# Tuning a nanobody against a SiaC family protein

The target is a SiaC family regulatory phosphoprotein domain-containing protein from Bacteroidota.

Target sequence: MSIEQTDTIDIITISPEGELVLTISDHLSWEEDEHLSLLEDKINTYLEFLEGEQLLEEYPAAKEHPLVINVALQFEPPEQAIHFLTQAMKVITDAGIGFHWRVVSDQ

Starting nanobody, numbered sequentially along the chain: QVQLVESGGGLVQPRGSLRLSCAASGFTSRIILMSWYRQAPGKEREMVSTILVRSGSTNYSDSVKGRFTISRDNAKNTVYLHMNSLKPEDTAVYYCNAQSLRLDPWGQGTQVTVSS

The predicted pose of the binder on its target:
Amino acid sequence: MSIEQTDTIDIITISPEGELVLTISDHLSWEEDEHLSLLEDKINTYLEFLEGEQLLEEYPAAKEHPLVINVALQFEPPEQAIHFLTQAMKVITDAGIGFHWRVVSDQ
Amino acid sequence: QVQLVESGGGLVQPRGSLRLSCAASGFTSRIILMSWYRQAPGKEREMVSTILVRSGSTNYSDSVKGRFTISRDNAKNTVYLHMNSLKPEDTAVYYCNAQSLRLDPWGQGTQVTVSS
């Protein structure tokens, strides 16, 4: 549901280390043909939010905090998705924003 | 696709100045950042400077801080590298790079030679 709404920010938190963490909730199976396209669009929305004036209007403290995008995956990513996530991490980190993903299933 | 074309390289004397340009064309709407890299003979390619396309925030390697300035034309998909106080150590091929979530094209490179 949340990743399918590619124009929204799912979760915003402050980590114990003082980071502003924007979390993508990705519940989709990797058998879904559109999964990577939706994820790409979702990440671009997060980047626009982090670079825009709306961030500082809603979260003025973001000015002084490290920014991180976290992708919370329900299912283990296949090799193609790992390749995408690894390249996204490189670009986003080069832009000065933290980027992580992890599988958060109860398994 | 995105194509990058660098220009402005050449031969310059020490303490001289040069401005490099990198024009991006094609599908540029998803570019997140643009960068200058350089590679001297026998050395690895190294980052020189980066600019975030949307915010304009910049970053520089320690070796060029205070001497080089990256900028972007607000109306164009063109980035510049203004190089001042040039040293022989700055001699290299300078490459432009653009990065998006899926693509990271490179330009052909432009030679900068600072005479010793």

Every structure and every effect on binding described here is computed rather than measured.

## Step 1

How does Arg30→His/Leu33→Phe/Arg54→Ser/Leu101→Phe affect the binder's recognition of the target?

Prediction: Recognition suffers badly, so the starting design remains the current lead.

Originally, the binder's Arg30 in CDR1 forms salt bridges with target Glu40 and Asp41, and its Leu101 in CDR3 nestles among target Glu40, Ile43, Phe84, Ala88 and Ile92. Binder Leu33 rests on target Asp94 and Ala95, and Arg54 on target Glu48. The variant cannot be placed reliably, so lost charge pairing and crowding are only possible causes.

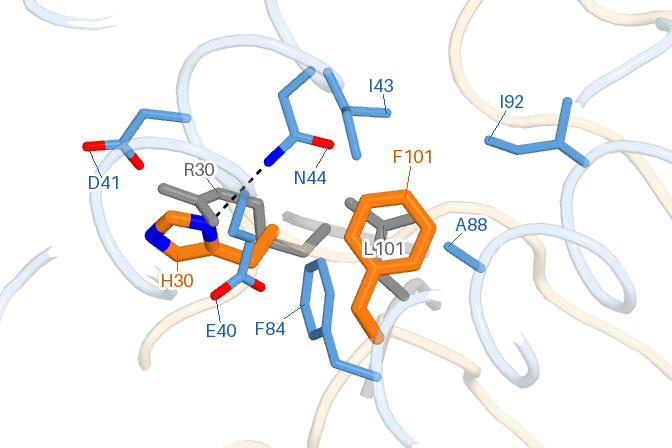
Leu101→Phe/Arg30→His, with old side chains gray, new ones orange, and target residues including Glu40, Asp41 and Phe84 blue. Dashes in these pictures mark polar contacts in a single prediction; the text counts only contacts that most of the models share.

## Step 2

With Ser55→Arg/Asp104→Thr, is binding tightened or loosened?

Prediction: Tightened, by the look of it. Both edits are kept.

In CDR2, Ser55 hydrogen-bonds to target Glu51; arginine still lies against Glu51 but bonds to the backbone of target Leu50. In CDR3, Thr104 gains a hydrogen bond to target Gln87, where aspartate had no lasting partner. Binder Arg30 also switches from target Glu40 and Asp41 to Glu51. Both edits make the binder more positive, which may suit this acidic surface.

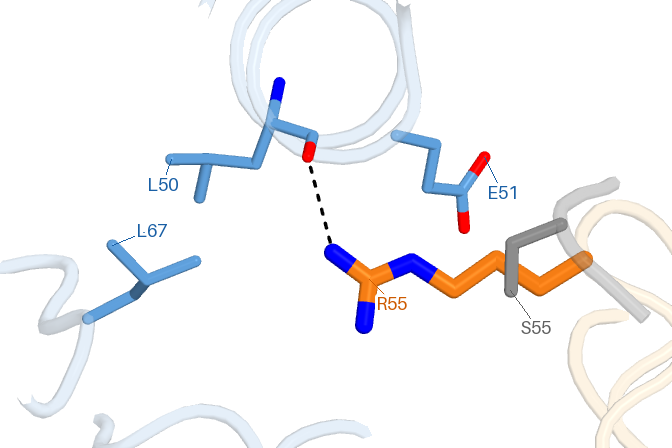
Ser55→Arg beside target Leu50, Glu51 and Leu67.

## Step 3

Is binding increased, decreased or unchanged by Ser29→Pro/Arg30→Asn?

Prediction: Decreased. The current lead stays.

Ser29 only grazes target Glu40, and proline finds no steady partner. Asn30 rests on target Asn44, giving up arginine's salt bridge to Glu51, while CDR3 loses hydrogen bonds to target Gln87 and Asp94. Either the lost charge or a stiffer CDR1 could be responsible.

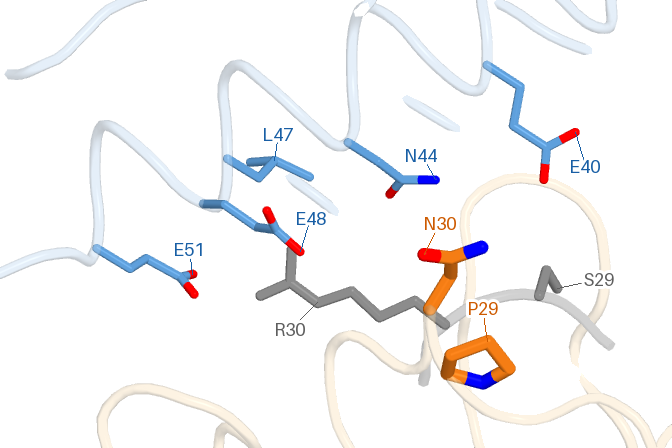
Ser29→Pro/Arg30→Asn near target Glu40, Asn44 and Glu51.

## Step 4

After Ser100→Thr, does the binder bind more or less avidly?

Prediction: More avidly, it seems. The edit joins the current lead.

Both residues hydrogen-bond to target Gln87 through their backbone. The gains lie elsewhere: binder Ser29 bonds to target Glu40, Arg30 meets target Asn44, and Leu101 meets target Phe84. Threonine's branched side chain may steady CDR3 and so help indirectly.

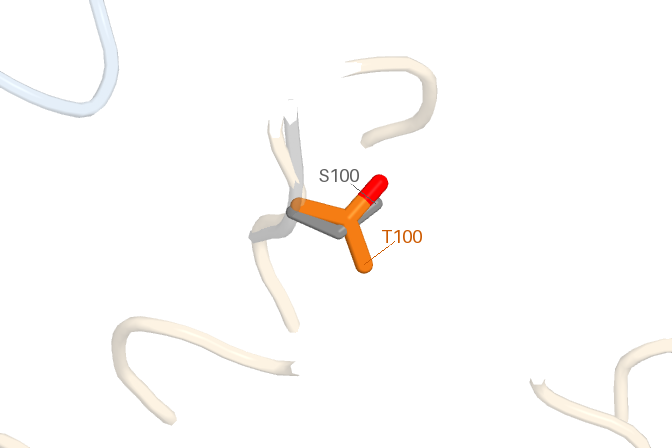
Ser100→Thr, with no target residue near enough to draw.

## Step 5

What does Leu33→Val/Thr100→Ile/Leu101→Pro/Leu103→Asp do to recognition?

Prediction: Recognition suffers greatly, and the edits are dropped.

In the current lead, Leu33 touches target Asp94 and Ala95, the backbones of Thr100 and Leu103 bond to target Gln87, and Leu101 fills the hydrophobic patch around target Phe84. No trustworthy complex emerges for the variant. Proline could distort CDR3 and vacate that patch, though its effect is not isolated.

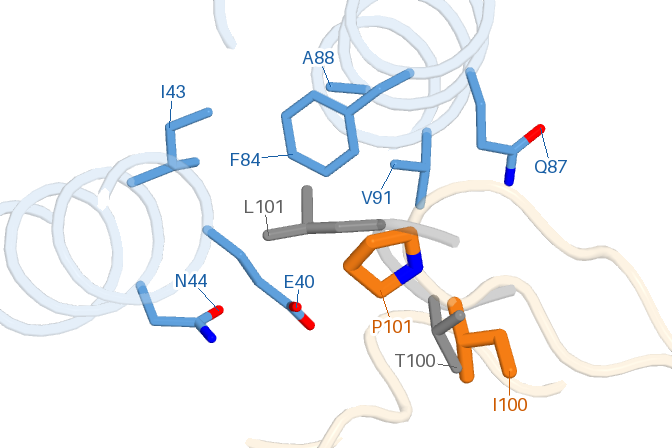
Leu101→Pro/Thr100→Ile, overlaid on the earlier pose, near target Ile43, Phe84 and Gln87.

## Step 6

Does Arg54→Ile/Gln99→Arg tighten or loosen binding?

Prediction: It appears to loosen it considerably. The current lead stands.

Ile54 exchanges a salt bridge with target Glu48 for packing against Leu47, Leu50, Glu51 and Ile97. Arg99 stays on target Val91 and turns a hydrogen bond with Asp94 into a salt bridge, but approaches the positive target Lys90. That repulsion, or binder Thr100's lost bond to target Gln87, may outweigh the gains.

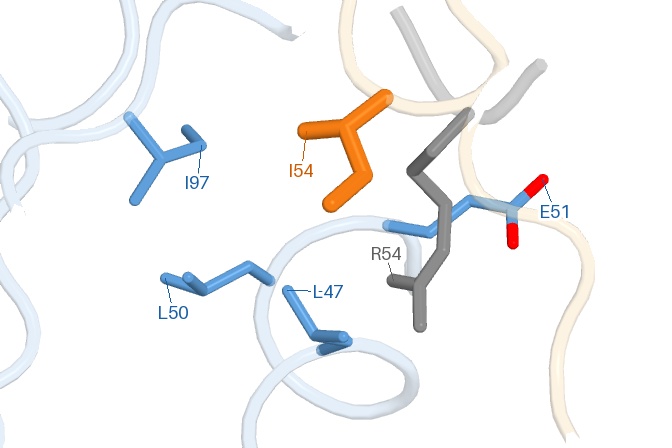
Arg54→Ile, with the old binder overlaid on the new pose, among target Leu47, Leu50, Glu51 and Ile97.

## Step 7

How would you classify binding after Arg54→Tyr/Thr100→Asp: increased, decreased or unchanged?

Prediction: Sharply decreased. Neither edit is kept.

Tyr54 lies against target Glu51 and Ile97, without arginine's bridge to Glu48. Asp100 loses the backbone bond to target Gln87 and merely brushes Val91, while binder Gln99 loses its bond to target Asp94. A more negative binder is plausibly a poorer match for this acidic site.

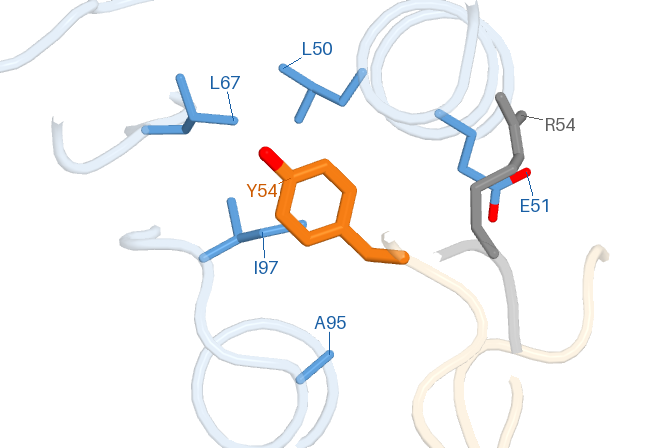
Arg54→Tyr, with the old binder overlaid on the new pose, near target Glu51 and Ile97.

## Step 8

With Leu101→Ile/Leu103→Asn, is the target held more or less avidly?

Prediction: Far less avidly, it seems. The current lead is retained.

Ile101 touches the same target residues as leucine, whereas Asn103 loses the backbone bond to target Gln87. The binder's Arg30 bridge to target Glu51 and Gln99 bond to target Asp94 also disappear. CDR3 may sit differently, but the contacts do not reveal which edit matters.

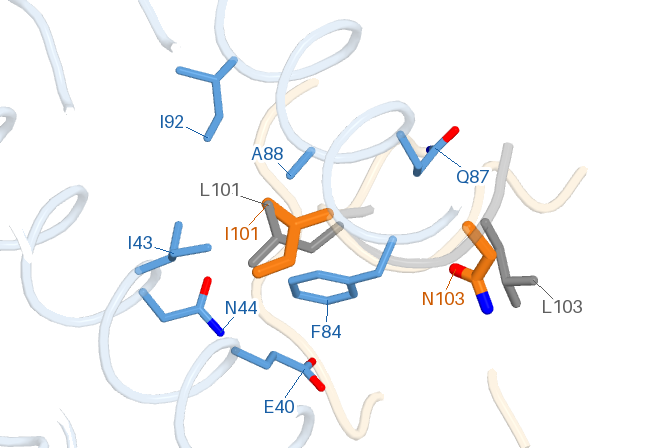
Leu101→Ile/Leu103→Asn beside target Ile43, Phe84 and Gln87.

## Step 9

How does recognition respond to Leu33→Lys/Arg54→Glu/Leu101→Arg/Thr104→Ser?

Prediction: It suffers severely, and the edits are discarded.

Without a dependable pose, only the old contacts offer clues. Charges replace the leucines facing target Ala95 and Phe84, and Glu54 could repel target Glu48, formerly arginine's partner. Serine might preserve Thr104's bond to target Gln87, making it chemically the mildest edit.

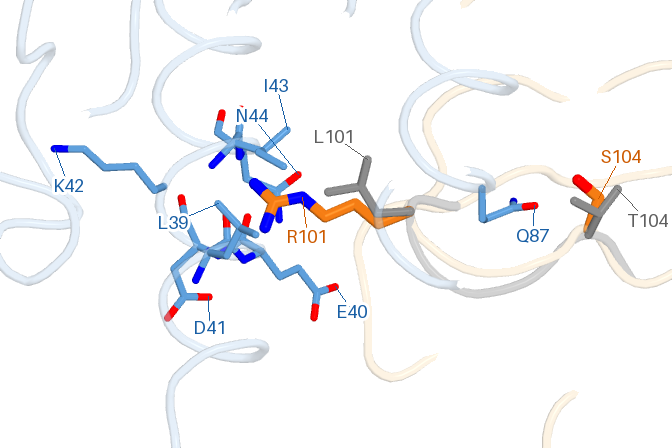
Leu101→Arg/Thr104→Ser, overlaid on the earlier pose, near target Glu40, Ile43 and Gln87.

## Step 10

With Arg30→Phe, is binding tightened or loosened?

Prediction: Greatly loosened, by the look of it. The current lead keeps arginine.

The ring spreads over target Asn44, Leu47, Glu48 and Glu51 but cannot form arginine's salt bridge with Glu51. CDR3 also loses hydrogen bonds to target Asp94 and Gln87, suggesting that extra packing in one loop can cost another its fit.

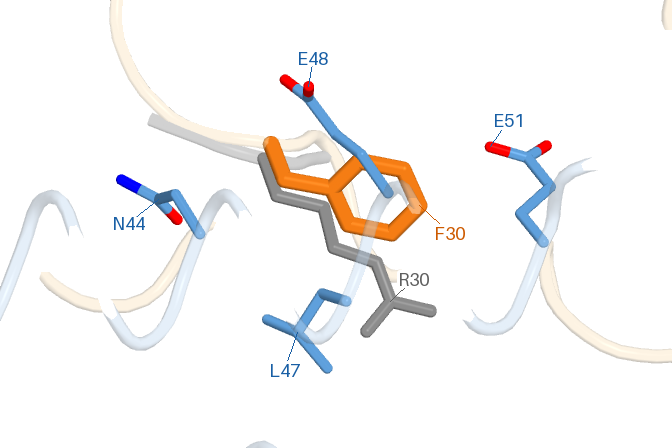
Arg30→Phe, with the old binder overlaid on the new pose, against target Asn44, Leu47, Glu48 and Glu51.

## Step 11

Does Arg30→Tyr leave binding increased, decreased or unchanged?

Prediction: Strongly decreased. The edit is set aside.

Tyrosine covers the same residues as phenylalanine and adds a hydrogen bond to target Glu51. Binder Ser29, Gln99 and Thr100, however, lose their bonds to target Glu40, Asp94 and Gln87, respectively. The new bond apparently cannot make up for these and the missing salt bridge.

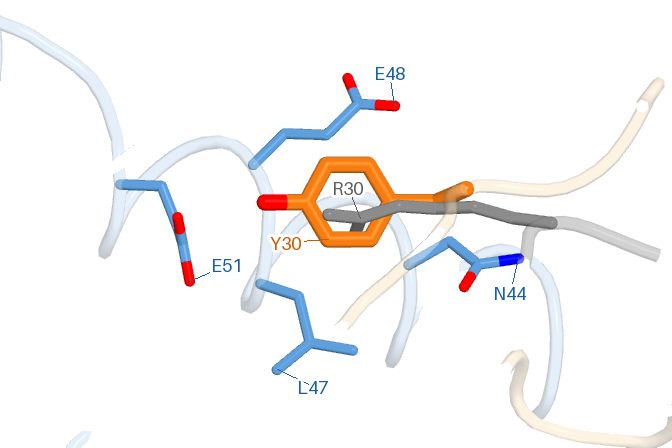
Arg30→Tyr against target Asn44, Leu47, Glu48 and Glu51.

## Step 12

After Arg102→Ile/Leu103→Ser, does the binder bind more or less avidly?

Prediction: Much less avidly, it seems. The current lead stays.

Ile102 preserves packing against target Glu40 and Phe84 but forfeits the salt bridge to Glu40, and Ser103 lets go of target Gln87. Binder Arg30 shifts from target Glu51 to Asp41. Losing polar anchors in CDR3 is a likely cause.

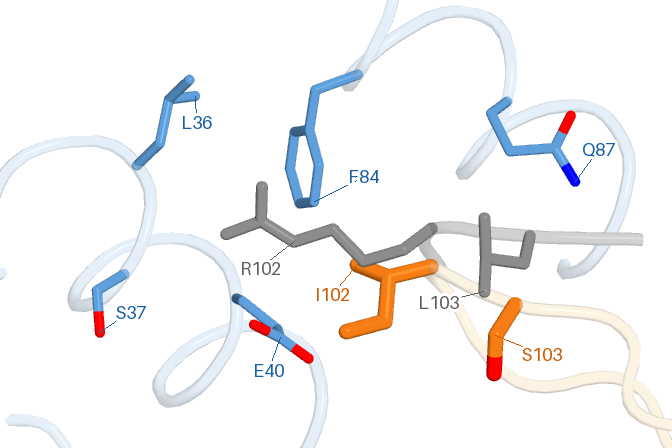
Arg102→Ile/Leu103→Ser near target Glu40, Phe84 and Gln87.

## Step 13

What is the effect of Arg30→Met/Ile32→Phe/Arg54→His/Thr104→Leu on recognition?

Prediction: Recognition suffers heavily. Nothing is carried forward.

The edits remove the arginines paired with target Glu51 and Glu48 and the threonine bonded to target Gln87. Phenylalanine may also be too bulky where Ile32 meets target Leu47 and Val91. The variant's placement is too uncertain to confirm any of this.

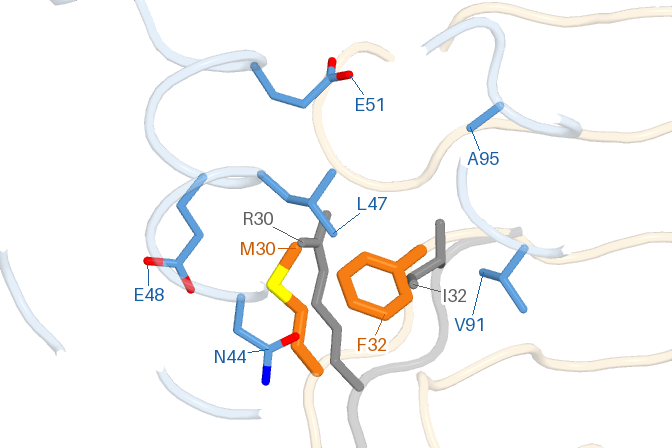
Arg30→Met/Ile32→Phe near target Leu47, Glu51 and Val91.

## Step 14

Is binding tightened or loosened by Arg30→Phe/Leu52→Ala/Arg54→Ile/Gln99→Arg?

Prediction: Tightened, by the look of it. This becomes the current lead.

Phe30 and Ile54 trade salt bridges for packing. Phe30 covers target Leu47, Glu48 and Glu51 while its backbone bonds to Asn44, and Ile54 meets target Leu47, Leu50, Glu51 and Ile97. Arg99 forms a salt bridge with target Asp94, and Ala52, like leucine, touches target Ala95. Binder Ile32 now reaches target Ile92, and Arg55 bonds to the backbone of target Ala62 and His65.

Three of these edits fare poorly in steps 6 and 10. The smaller Ala52 may let CDR2 settle closer, or Phe30 and Ile54 may need each other; no variant separates these explanations.

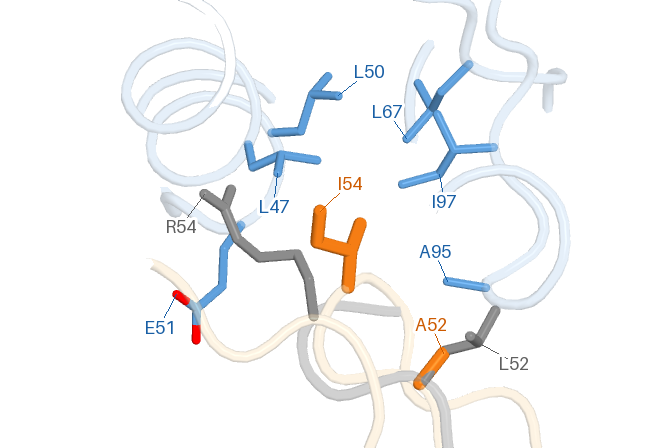
Arg54→Ile/Leu52→Ala, with the old binder overlaid on the new pose, near target Leu47, Leu50, Ala95 and Ile97.

## Step 15

Is binding increased, decreased or unchanged after Phe30→His/Ile54→Val/Arg55→Tyr/Arg102→Val?

Prediction: Markedly decreased. The edits are dropped.

His30 keeps the ring's packing but hydrogen-bonds to target Glu51 instead of Asn44. The shorter Val54 no longer reaches target Leu47 or Leu50, Tyr55 loses the bond to target His65, and Val102 loses both target Phe84 and the Glu40 salt bridge. These losses probably add up.

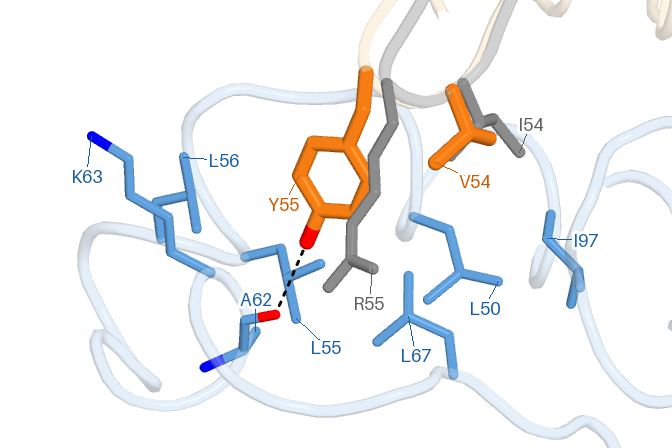
Arg55→Tyr/Ile54→Val near target Leu50, Ala62, Leu67 and Ile97.

## Step 16

After Ser57→Gly/Leu101→Tyr, is the target bound more or less avidly?

Prediction: Far less avidly, it seems. The current lead stands.

Glycine gives up Ser57's faint touch on target Ala95 and may make CDR2 more flexible. Tyr101 hydrogen-bonds to target Asn44 and the Glu40 backbone but loses leucine's contact with Ile92, while binder Arg102 leaves target Phe84. Despite its added contacts, the large polar ring may fit this patch poorly.

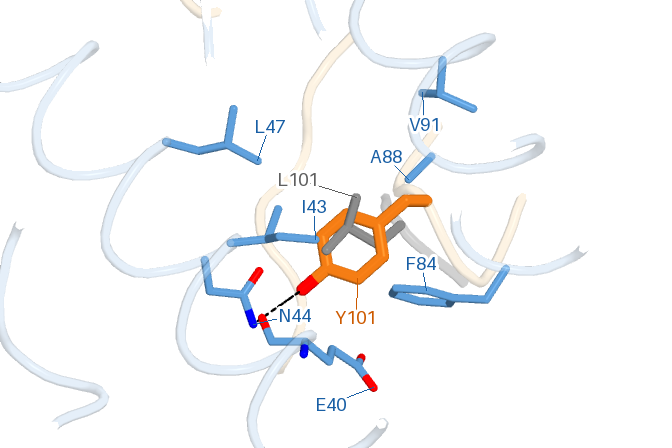
Leu101→Tyr among target Glu40, Ile43, Asn44 and Phe84.

## What this target wants from a binder

The best design comes from step 14 and is predicted to bind far better than the start. It carries Arg30→Phe/Leu52→Ala/Arg54→Ile/Ser55→Arg/Gln99→Arg/Ser100→Thr/Asp104→Thr.

Final sequence: QVQLVESGGGLVQPRGSLRLSCAASGFTSFIILMSWYRQAPGKEREMVSTIAVIRGSTNYSDSVKGRFTISRDNAKNTVYLHMNSLKPEDTAVYYCNARTLRLTPWGQGTQVTVSS

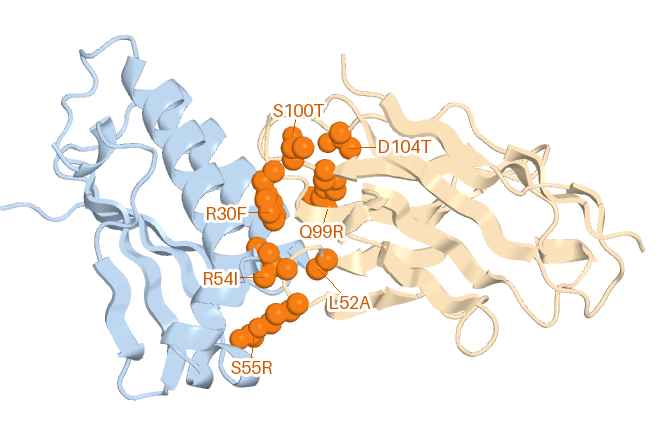
The final complex, with the target pale blue, the binder pale orange, and side chains that differ from the start as orange spheres.

The predictions favor hydrophobic side chains on the target's helices: binder Leu101 against target Ile43, Phe84, Ala88 and Ile92, Ile32 against target Leu47 and Val91, and Leu33 against target Ala95. Around this core they favor arginines, with binder Arg102, Arg99 and framework Arg72 pairing with target Glu40, Asp94 and Glu51, and Arg55 reaching the target's backbone. Threonine is preferred to serine at binder position 100.

Binder Phe30, Ala52, Ile54 and Arg99 are favored as a set, whereas an aromatic at 30 alone, or Ile54 with only Arg99, is disfavored. The predictions also argue against adding acidic residues to the binder's loops or replacing its Leu33, Leu101, Arg102 or Leu103, although each of those warnings rests on combined edits.